Editing an antibody Fv against a TonB C-terminal domain protein

The target is a TonB C-terminal domain-containing protein from unclassified Candidatus Rokubacteria, possibly just one domain of it. The site combines a helix end, short strand segments and neighboring loops, offering exposed backbone, prolines and both charges.

Target sequence: MAGTRHTALAAPTPAPAESGAAYGGYLAEVRRRIQEALRYPQAARRRGLSGTVQIEILIEPDGAIGGVTLATSSSHRLLDEAALDTVRRLAPTPFPADLIRRPLRVKLPVVFELR

Starting Fv: VH: EVQLQESGPSLVKPSQTLSLTCSVTGDSITSQYWSWIRKFPGNKLEYMGYINLGGNTYYHPSLKSRISITRDTSKNQHYLQLSSVTTEDTATYYCANRRGEYWGEGTLVTVSA VL: DIVLTQSPATLSVTPGDSVSLSCRASQSIDGALHWYQQKSHESPRLLIKYATERLSGIPSRFSGSGSGTDFTLSINSVETEDFGMYFCQQKLDSISTFGGGTKLEIK

Predicted structure:
Amino acid sequence: MAGTRHTALAAPTPAPAESGAAYGGYLAEVRRRIQEALRYPQAARRRGLSGTVQIEILIEPDGAIGGVTLATSSSHRLLDEAALDTVRRLAPTPFPADLIRRPLRVKLPVVFELR
Amino acid sequence: EVQLQESGPSLVKPSQTLSLTCSVTGDSITSQYWSWIRKFPGNKLEYMGYINLGGNTYYHPSLKSRISITRDTSKNQHYLQLSSVTTEDTATYYCANRRGEYWGEGTLVTVSA
Amino acid sequence: DIVLTQSPATLSVTPGDSVSLSCRASQSIDGALHWYQQKSHESPRLLIKYATERLSGIPSRFSGSGSGTDFTLSINSVETEDFGMYFCQQKLDSISTFGGGTKLEIK
């Protein structure tokens, strides 16, 4: 648990939030960046393939993706590989100042929809 | 088991480009972030930069104009190039995974006229 | 830039002594701090990640504590193999920084 910065006589500064529920907004932004960077494989589009890939990612304190694995397949290898490759190239998403910056291991959906 | 080994010249003249190779065995170089770190005389460590899982690179701001980190996935190697070197670039150069779990043996590079 | 200040620069001890090595960050890094050991003519060896998590295979006499700006590496009952340099590294910035090191030497 990250604590307060000082034991000195200065007025206390609220500790950054550290509960799992507090990370919801941050993780929504990470997912948004993944979806925004996602490219539909042409072969999958031509075959009409769609679905959701569940990925498990490790996010490091600087916001970088330290690792990514397939948690649940979309049942289509082309979609699974596209999701994993997108995440592997992702730039760090910095934590907002009101959260404790710590390693997070989370599962996120990556959605492929045809329109 | 993952092993890393640096290779390249031990002596480089000022104004030349320093080129080092990191050879990786025991894992694919596309499965991890790979870093270059150097240790100056006097035991000061400097993190030079890294290459991410997808091949994107990130560099120390003071080196950004002179540094290039690249990889060749077919040879399972990643590379450091540092251009326009001076005697202040004399150091032991290490490759490592970004998490710091695996380090090469290090190679001393001396920059001297 | 996040500056890490390690103290003392040199620590002379007899095997069997217990010691504490300090690393202070110029701003809060929460728990994003790693500790390394580097013996003469060897590469760095990661001991502690994220301030407190000892890696598998690291002897239990090594422990890490602290958060925010003040961090400590403790070695209970120093053994002859423990002499060498100790470095802290912050992992909060994408391009990290290291402390200046503490040399642990035989008295």

Numbering runs sequentially along each chain, not by an antibody scheme. Nothing here is measured: the structures are predicted, and each outcome is a computed judgment of the modelled interface.

At the start, the heavy chain lies along target I65 and G66 and the helix end at R88 and R89, with CDR-H3 reaching acidic E60 and D62. The light chain covers target P61 and the loop from I100 to P103. Each step is made on the best design so far and compared with it.

The first step, heavy-chain L53E + light-chain S28G, ranks worse. In CDR-H2, the glutamate keeps leucine's packing on target R88 and adds a salt bridge. But in CDR-L1 the glycine loses the backbone hydrogen bond to target R101, light-chain D30 stops packing there, and the pose shifts. The new charge pair apparently cannot offset this.

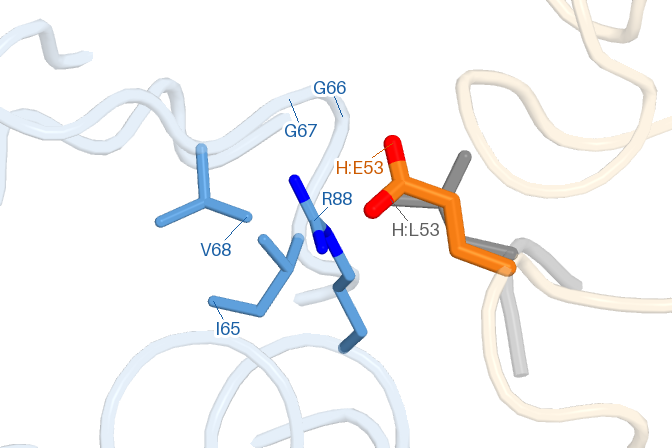
Heavy-chain L53E near target V68 and R88, with the old side chain gray, the new one orange and target residues blue. Throughout, dashed lines are the polar contacts of just the one model drawn; a bond that most other predictions lack is treated as absent in the text.

Heavy-chain N56H + Y58L with light-chain D93N is predicted to be deleterious. These CDR-H2 edits give up a hydrogen bond to the target R89 backbone and packing on target P92, while the CDR-L3 edit only grazes target D62. Light-chain S94 gains a bond to D62, but the shifted pose drops bonds to target I65 and R101.

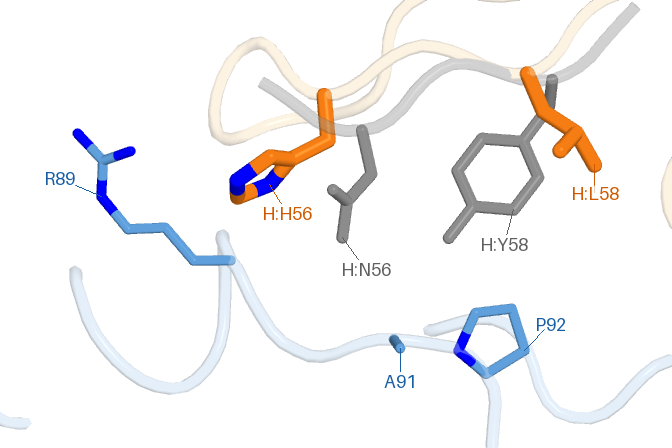
Heavy-chain N56H + Y58L beside target R89 and P92.

Heavy-chain G54D + light-chain I29F scores far below the best design so far. The CDR-H2 glycine made a backbone-to-backbone hydrogen bond with target R88, whereas the CDR-L1 isoleucine hardly reached target R101. No reliable pose emerges, so crowding at the helix end is only a guess.

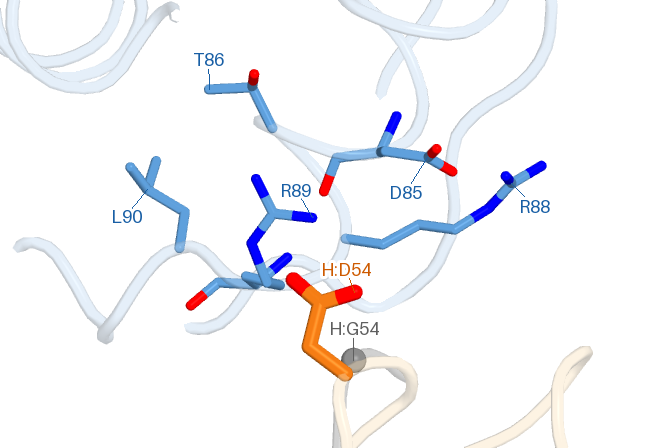
Heavy-chain G54D laid onto the earlier pose, near target D85, R88 and R89.

Heavy-chain Y58G + light-chain D30Y is predicted to diminish binding greatly. The first edit removes the ring lying on target P92. The second removes a CDR-L1 aspartate that packed on target I100 and engaged both the charge and backbone of R101. The model cannot place this variant with confidence.

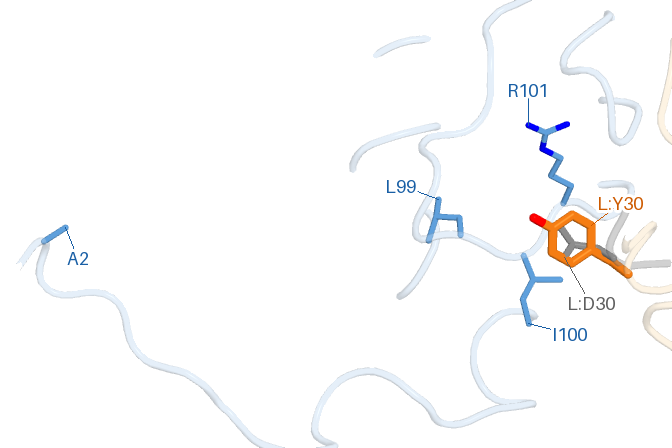
Light-chain D30Y beside target I100 and R101.

Heavy-chain R99K + light-chain Y50R ranks far worse. In CDR-H3, lysine loses arginine's hydrogen bond to the target G66 backbone, and heavy-chain R98 loses its salt bridge to target E60. In CDR-L2, tyrosine lay against target P61 and P103, but arginine keeps only P103. Flat rings generally pack well on prolines, which may explain part of the drop.

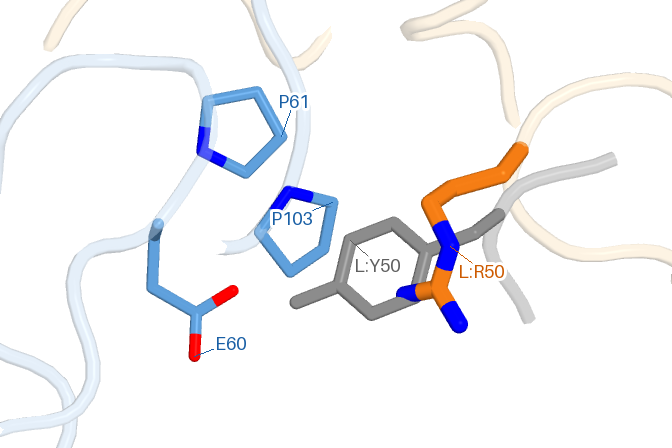
Light-chain Y50R near target E60, P61 and P103.

Heavy-chain G54S with light-chain Y50F + L92Q is expected to be a much weaker binder. The edits add a side chain at the backbone contact with target R88, remove a hydroxyl near the target prolines, and put a polar group where CDR-L3 packed on target P61 and R101. With no trustworthy pose, the cause stays unresolved.

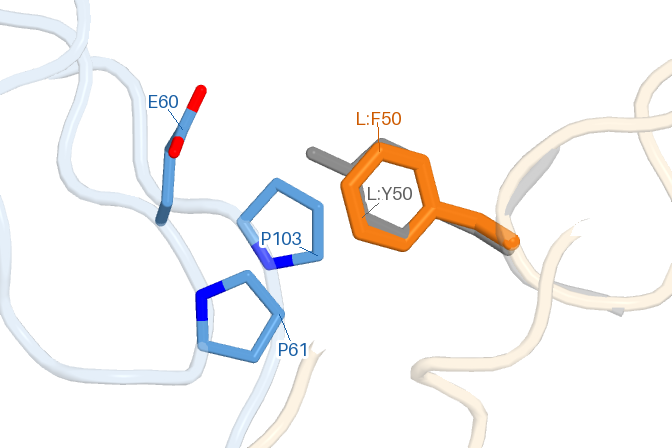
Light-chain Y50F laid onto the earlier pose, near target E60, P61 and P103.

Heavy-chain L53M + light-chain Y50F is predicted to be beneficial and becomes the best design so far. Flexible methionine keeps target R88 and extends to G67 on the strand, while phenylalanine still covers both prolines. The wider packing plausibly outweighs the lost salt bridge from heavy-chain R98 to target E60, though neither edit is tested alone.

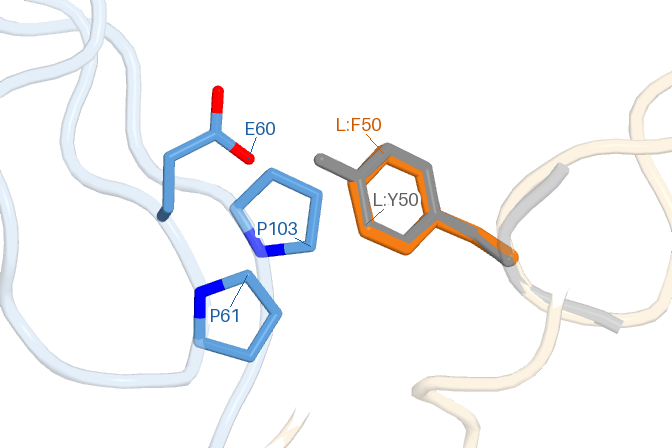
Light-chain Y50F against target P61 and P103, with E60 nearby.

Heavy-chain Y33P + Y58L ranks better, and both edits carry forward. The CDR-H1 tyrosine packed on target A64 and I65 and bonded to the I65 backbone; proline instead rests on G66. Leucine lets go of target P92, and light-chain S94 gains a bond to target D62. The contacts hardly explain the improvement, although a compact, rigid residue may suit the flat strand.

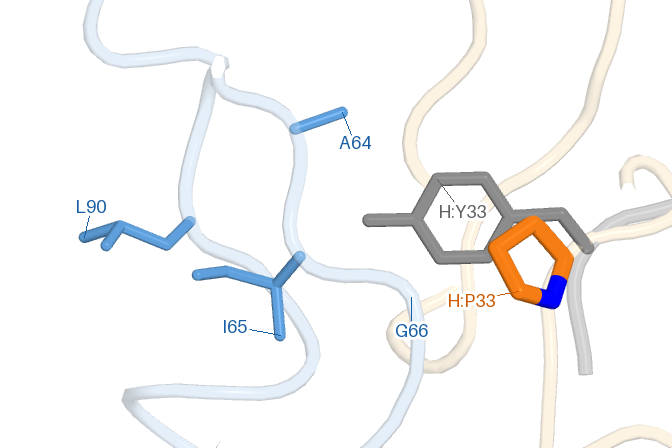
Heavy-chain Y33P beside target A64, I65 and G66.

Heavy-chain N56D + light-chain S94D is expected to bind more weakly. Without asparagine's amide donor, heavy-chain 56 loses its bond to the target R89 backbone. In CDR-L3, serine's bond to target D62 gives way to an acid facing an acid. Both changes look unfavorable, despite new packing of heavy-chain R99 on target L58.

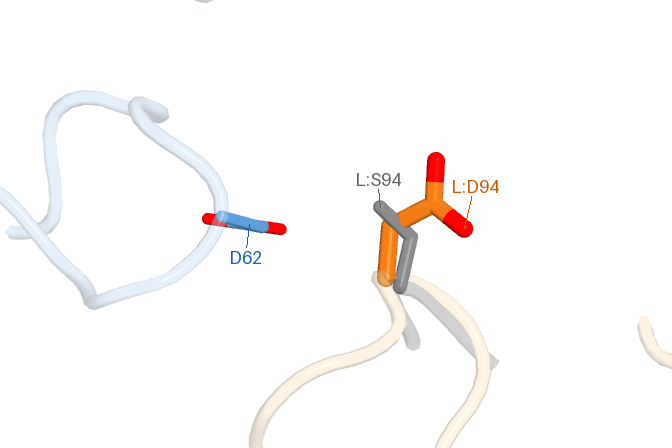
Light-chain S94D near target D62, with the old binder laid onto the new pose.

Heavy-chain R98Y with light-chain D30W + L92N scores far lower. In CDR-H3, tyrosine packs on target E60 and reduces the D62 salt bridge to a hydrogen bond. Asparagine trades target P61 packing for a backbone bond to R101. Tryptophan packs on target I100 and R101 but loses aspartate's polar contacts, a possible cost that new heavy-chain bonds to target L90 and E60 do not repay.

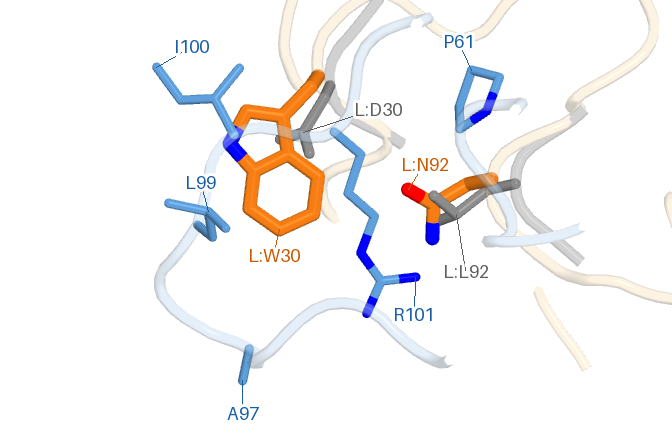
Light-chain D30W + L92N near target P61, I100 and R101.

Light-chain D30V + F50L is predicted to be strongly deleterious. Valine keeps none of the aspartate's hold on target I100 and R101, and leucine reaches target P103 but not P61. Greasiness alone seems insufficient: one position appears to need an acceptor, the other a broad ring.

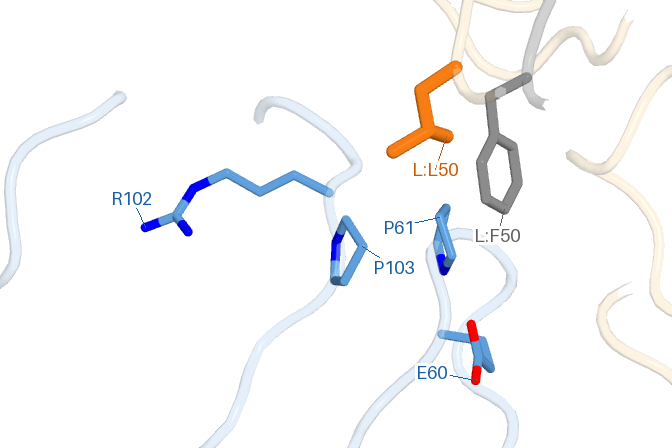
Light-chain F50L near target P61 and P103.

Heavy-chain R98H with light-chain F50Y + L92Y is predicted to boost binding, and all are kept. Histidine holds target D62 by a hydrogen bond instead of a salt bridge. The restored hydroxyl at light-chain 50 bonds to target E60, while light-chain Y92 leaves P61, still packs on R101 and adds a backbone bond to it. Heavy-chain N52 now bonds to the target R89 and L90 backbone, and heavy-chain M53 reaches V68. Light-chain D30 loses its salt bridge and S94 its D62 bond, so overall fit may matter more than charge pairing.

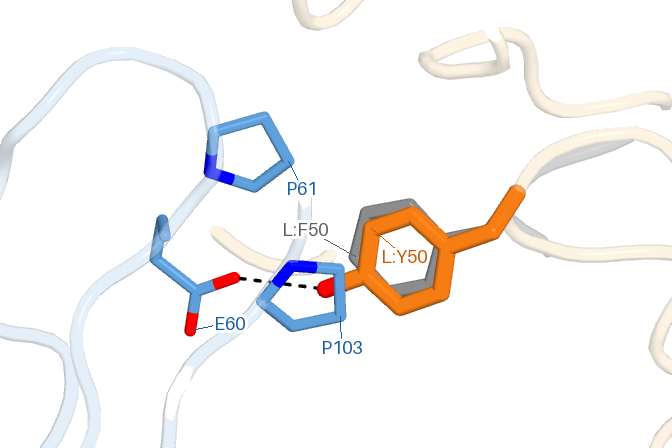
Light-chain F50Y beside target E60, P61 and P103.

Heavy-chain Q32G + G54D ranks far worse. Position 32, in CDR-H1, only brushes target G66 either way. The aspartate keeps the backbone bond to target R88 and even packs on R89, but the pose shifts: heavy-chain N52 loses its bonds to R89 and L90, and M53 leaves target G67. A side chain here may push CDR-H2 out of its seat.

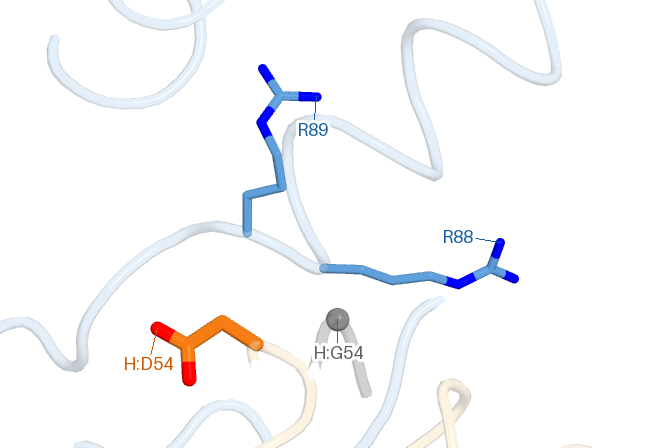
Heavy-chain G54D against target R88 and R89.

Light-chain A32Y + D93L is predicted to diminish binding sharply. The CDR-L1 tyrosine keeps alanine's contact with target P61 and adds packing and a hydrogen bond at R101, while the leucine stays peripheral. However, light-chain D30 loses target I100 and the R101 backbone, and heavy-chain R99 leaves target L58. The large ring seems to displace a useful neighbor.

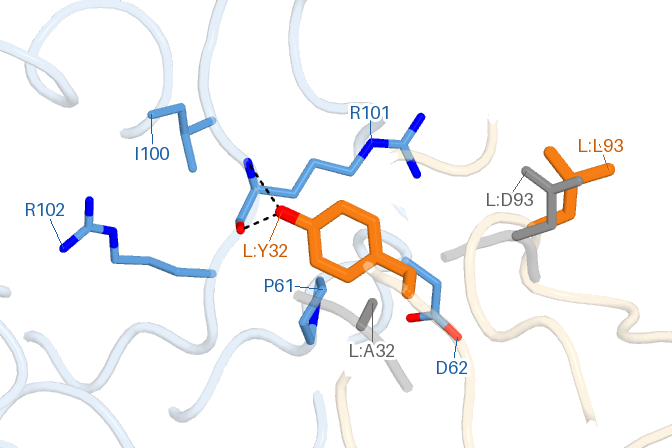
Light-chain A32Y + D93L near target P61, D62 and R101.

Heavy-chain G54Y + light-chain Y50G scores far below the best design so far. This puts bulk at the close approach to target R88 and removes the ring serving target E60, P61 and P103. The pose is too uncertain to read, and either edit could be responsible.

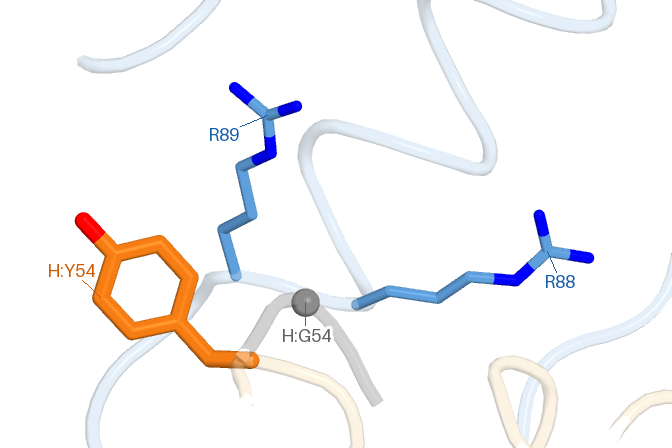
Heavy-chain G54Y near target R88 and R89.

Heavy-chain Y50K + light-chain D30N is expected to be a far weaker binder. Heavy-chain 50, in CDR-H2, scarcely meets the target as either residue. Asparagine retains the bond to the target R101 backbone but not the I100 packing. The pose shifts, costing the heavy-chain N52 bonds to target R89 and L90 and M53's contact with V68, so the damage may be largely indirect.

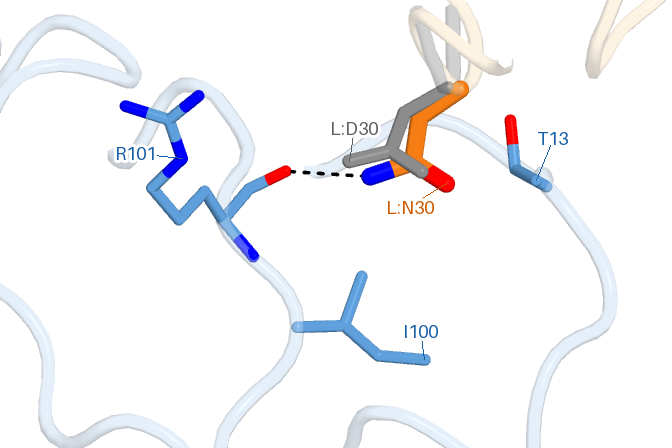
Light-chain D30N near target I100 and R101, with the old binder laid onto the new pose.

Heavy-chain Q32W + P33Y ranks worse. Tryptophan, like glutamine, only skims target G66. The returning tyrosine recovers its contacts with target A64 and I65, yet heavy-chain N52 again loses target R89 and L90, and M53 loses V68. Proline's value may lie in leaving CDR-H2 room to settle.

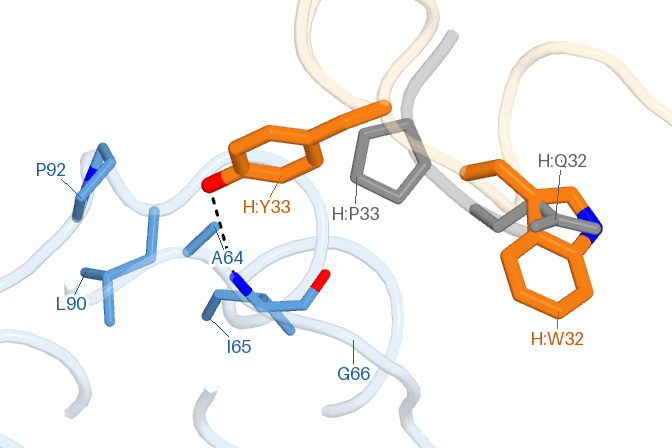
Heavy-chain Q32W + P33Y near target A64, I65, G66 and L90.

Heavy-chain L58I + light-chain Y92M is predicted to be neutral and is not kept. Isoleucine restores packing on target P92. Methionine still packs on target R101 but loses the backbone bond, while light-chain D30 regains its salt bridge there. Gains and losses appear to cancel.

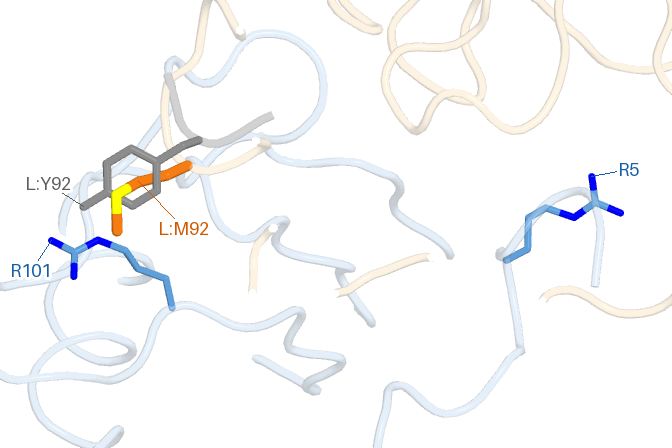
Light-chain Y92M beside target R101.

The overall best design carries heavy-chain Y33P + L53M + Y58L + R98H and light-chain L92Y, with light-chain 50 back at its original tyrosine. It ranks far better than the start, and its predicted interface is confident.

Final Fv: VH: EVQLQESGPSLVKPSQTLSLTCSVTGDSITSQPWSWIRKFPGNKLEYMGYINMGGNTLYHPSLKSRISITRDTSKNQHYLQLSSVTTEDTATYYCANHRGEYWGEGTLVTVSA VL: DIVLTQSPATLSVTPGDSVSLSCRASQSIDGALHWYQQKSHESPRLLIKYATERLSGIPSRFSGSGSGTDFTLSINSVETEDFGMYFCQQKYDSISTFGGGTKLEIK

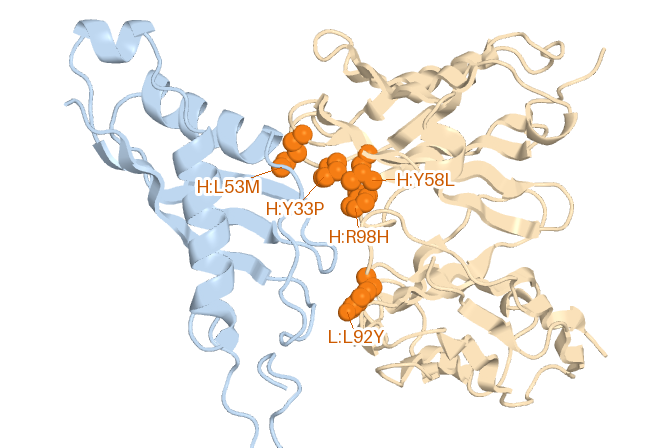
The final complex, with the target pale blue, the binder pale orange and side chains that differ from the start as orange spheres.

The predictions favor a binder that reads this target's backbone, though edits always came in groups, so individual preferences are inferences. At the helix end, target R88 to L90, they favor asparagines at heavy-chain 52 and 56 and glycine at 54. Along the strand, they favor compact proline at heavy-chain 33 and a long, flexible hydrophobe at 53. Around target E60 and D62, they favor hydrogen-bond donors: histidine at heavy-chain 98 and arginine at 99, which also holds the G66 backbone.

On the light chain, the predictions favor an aromatic ring at 50 over target P61 and P103, a small residue at 32, aspartate at 30 against target I100 and R101, and a sizeable side chain such as tyrosine or methionine at 92 against R101. They argue against any side chain at heavy-chain 54, an acid facing target D62, replacing light-chain D30, and added bulk that wins a local contact while unseating its neighbors.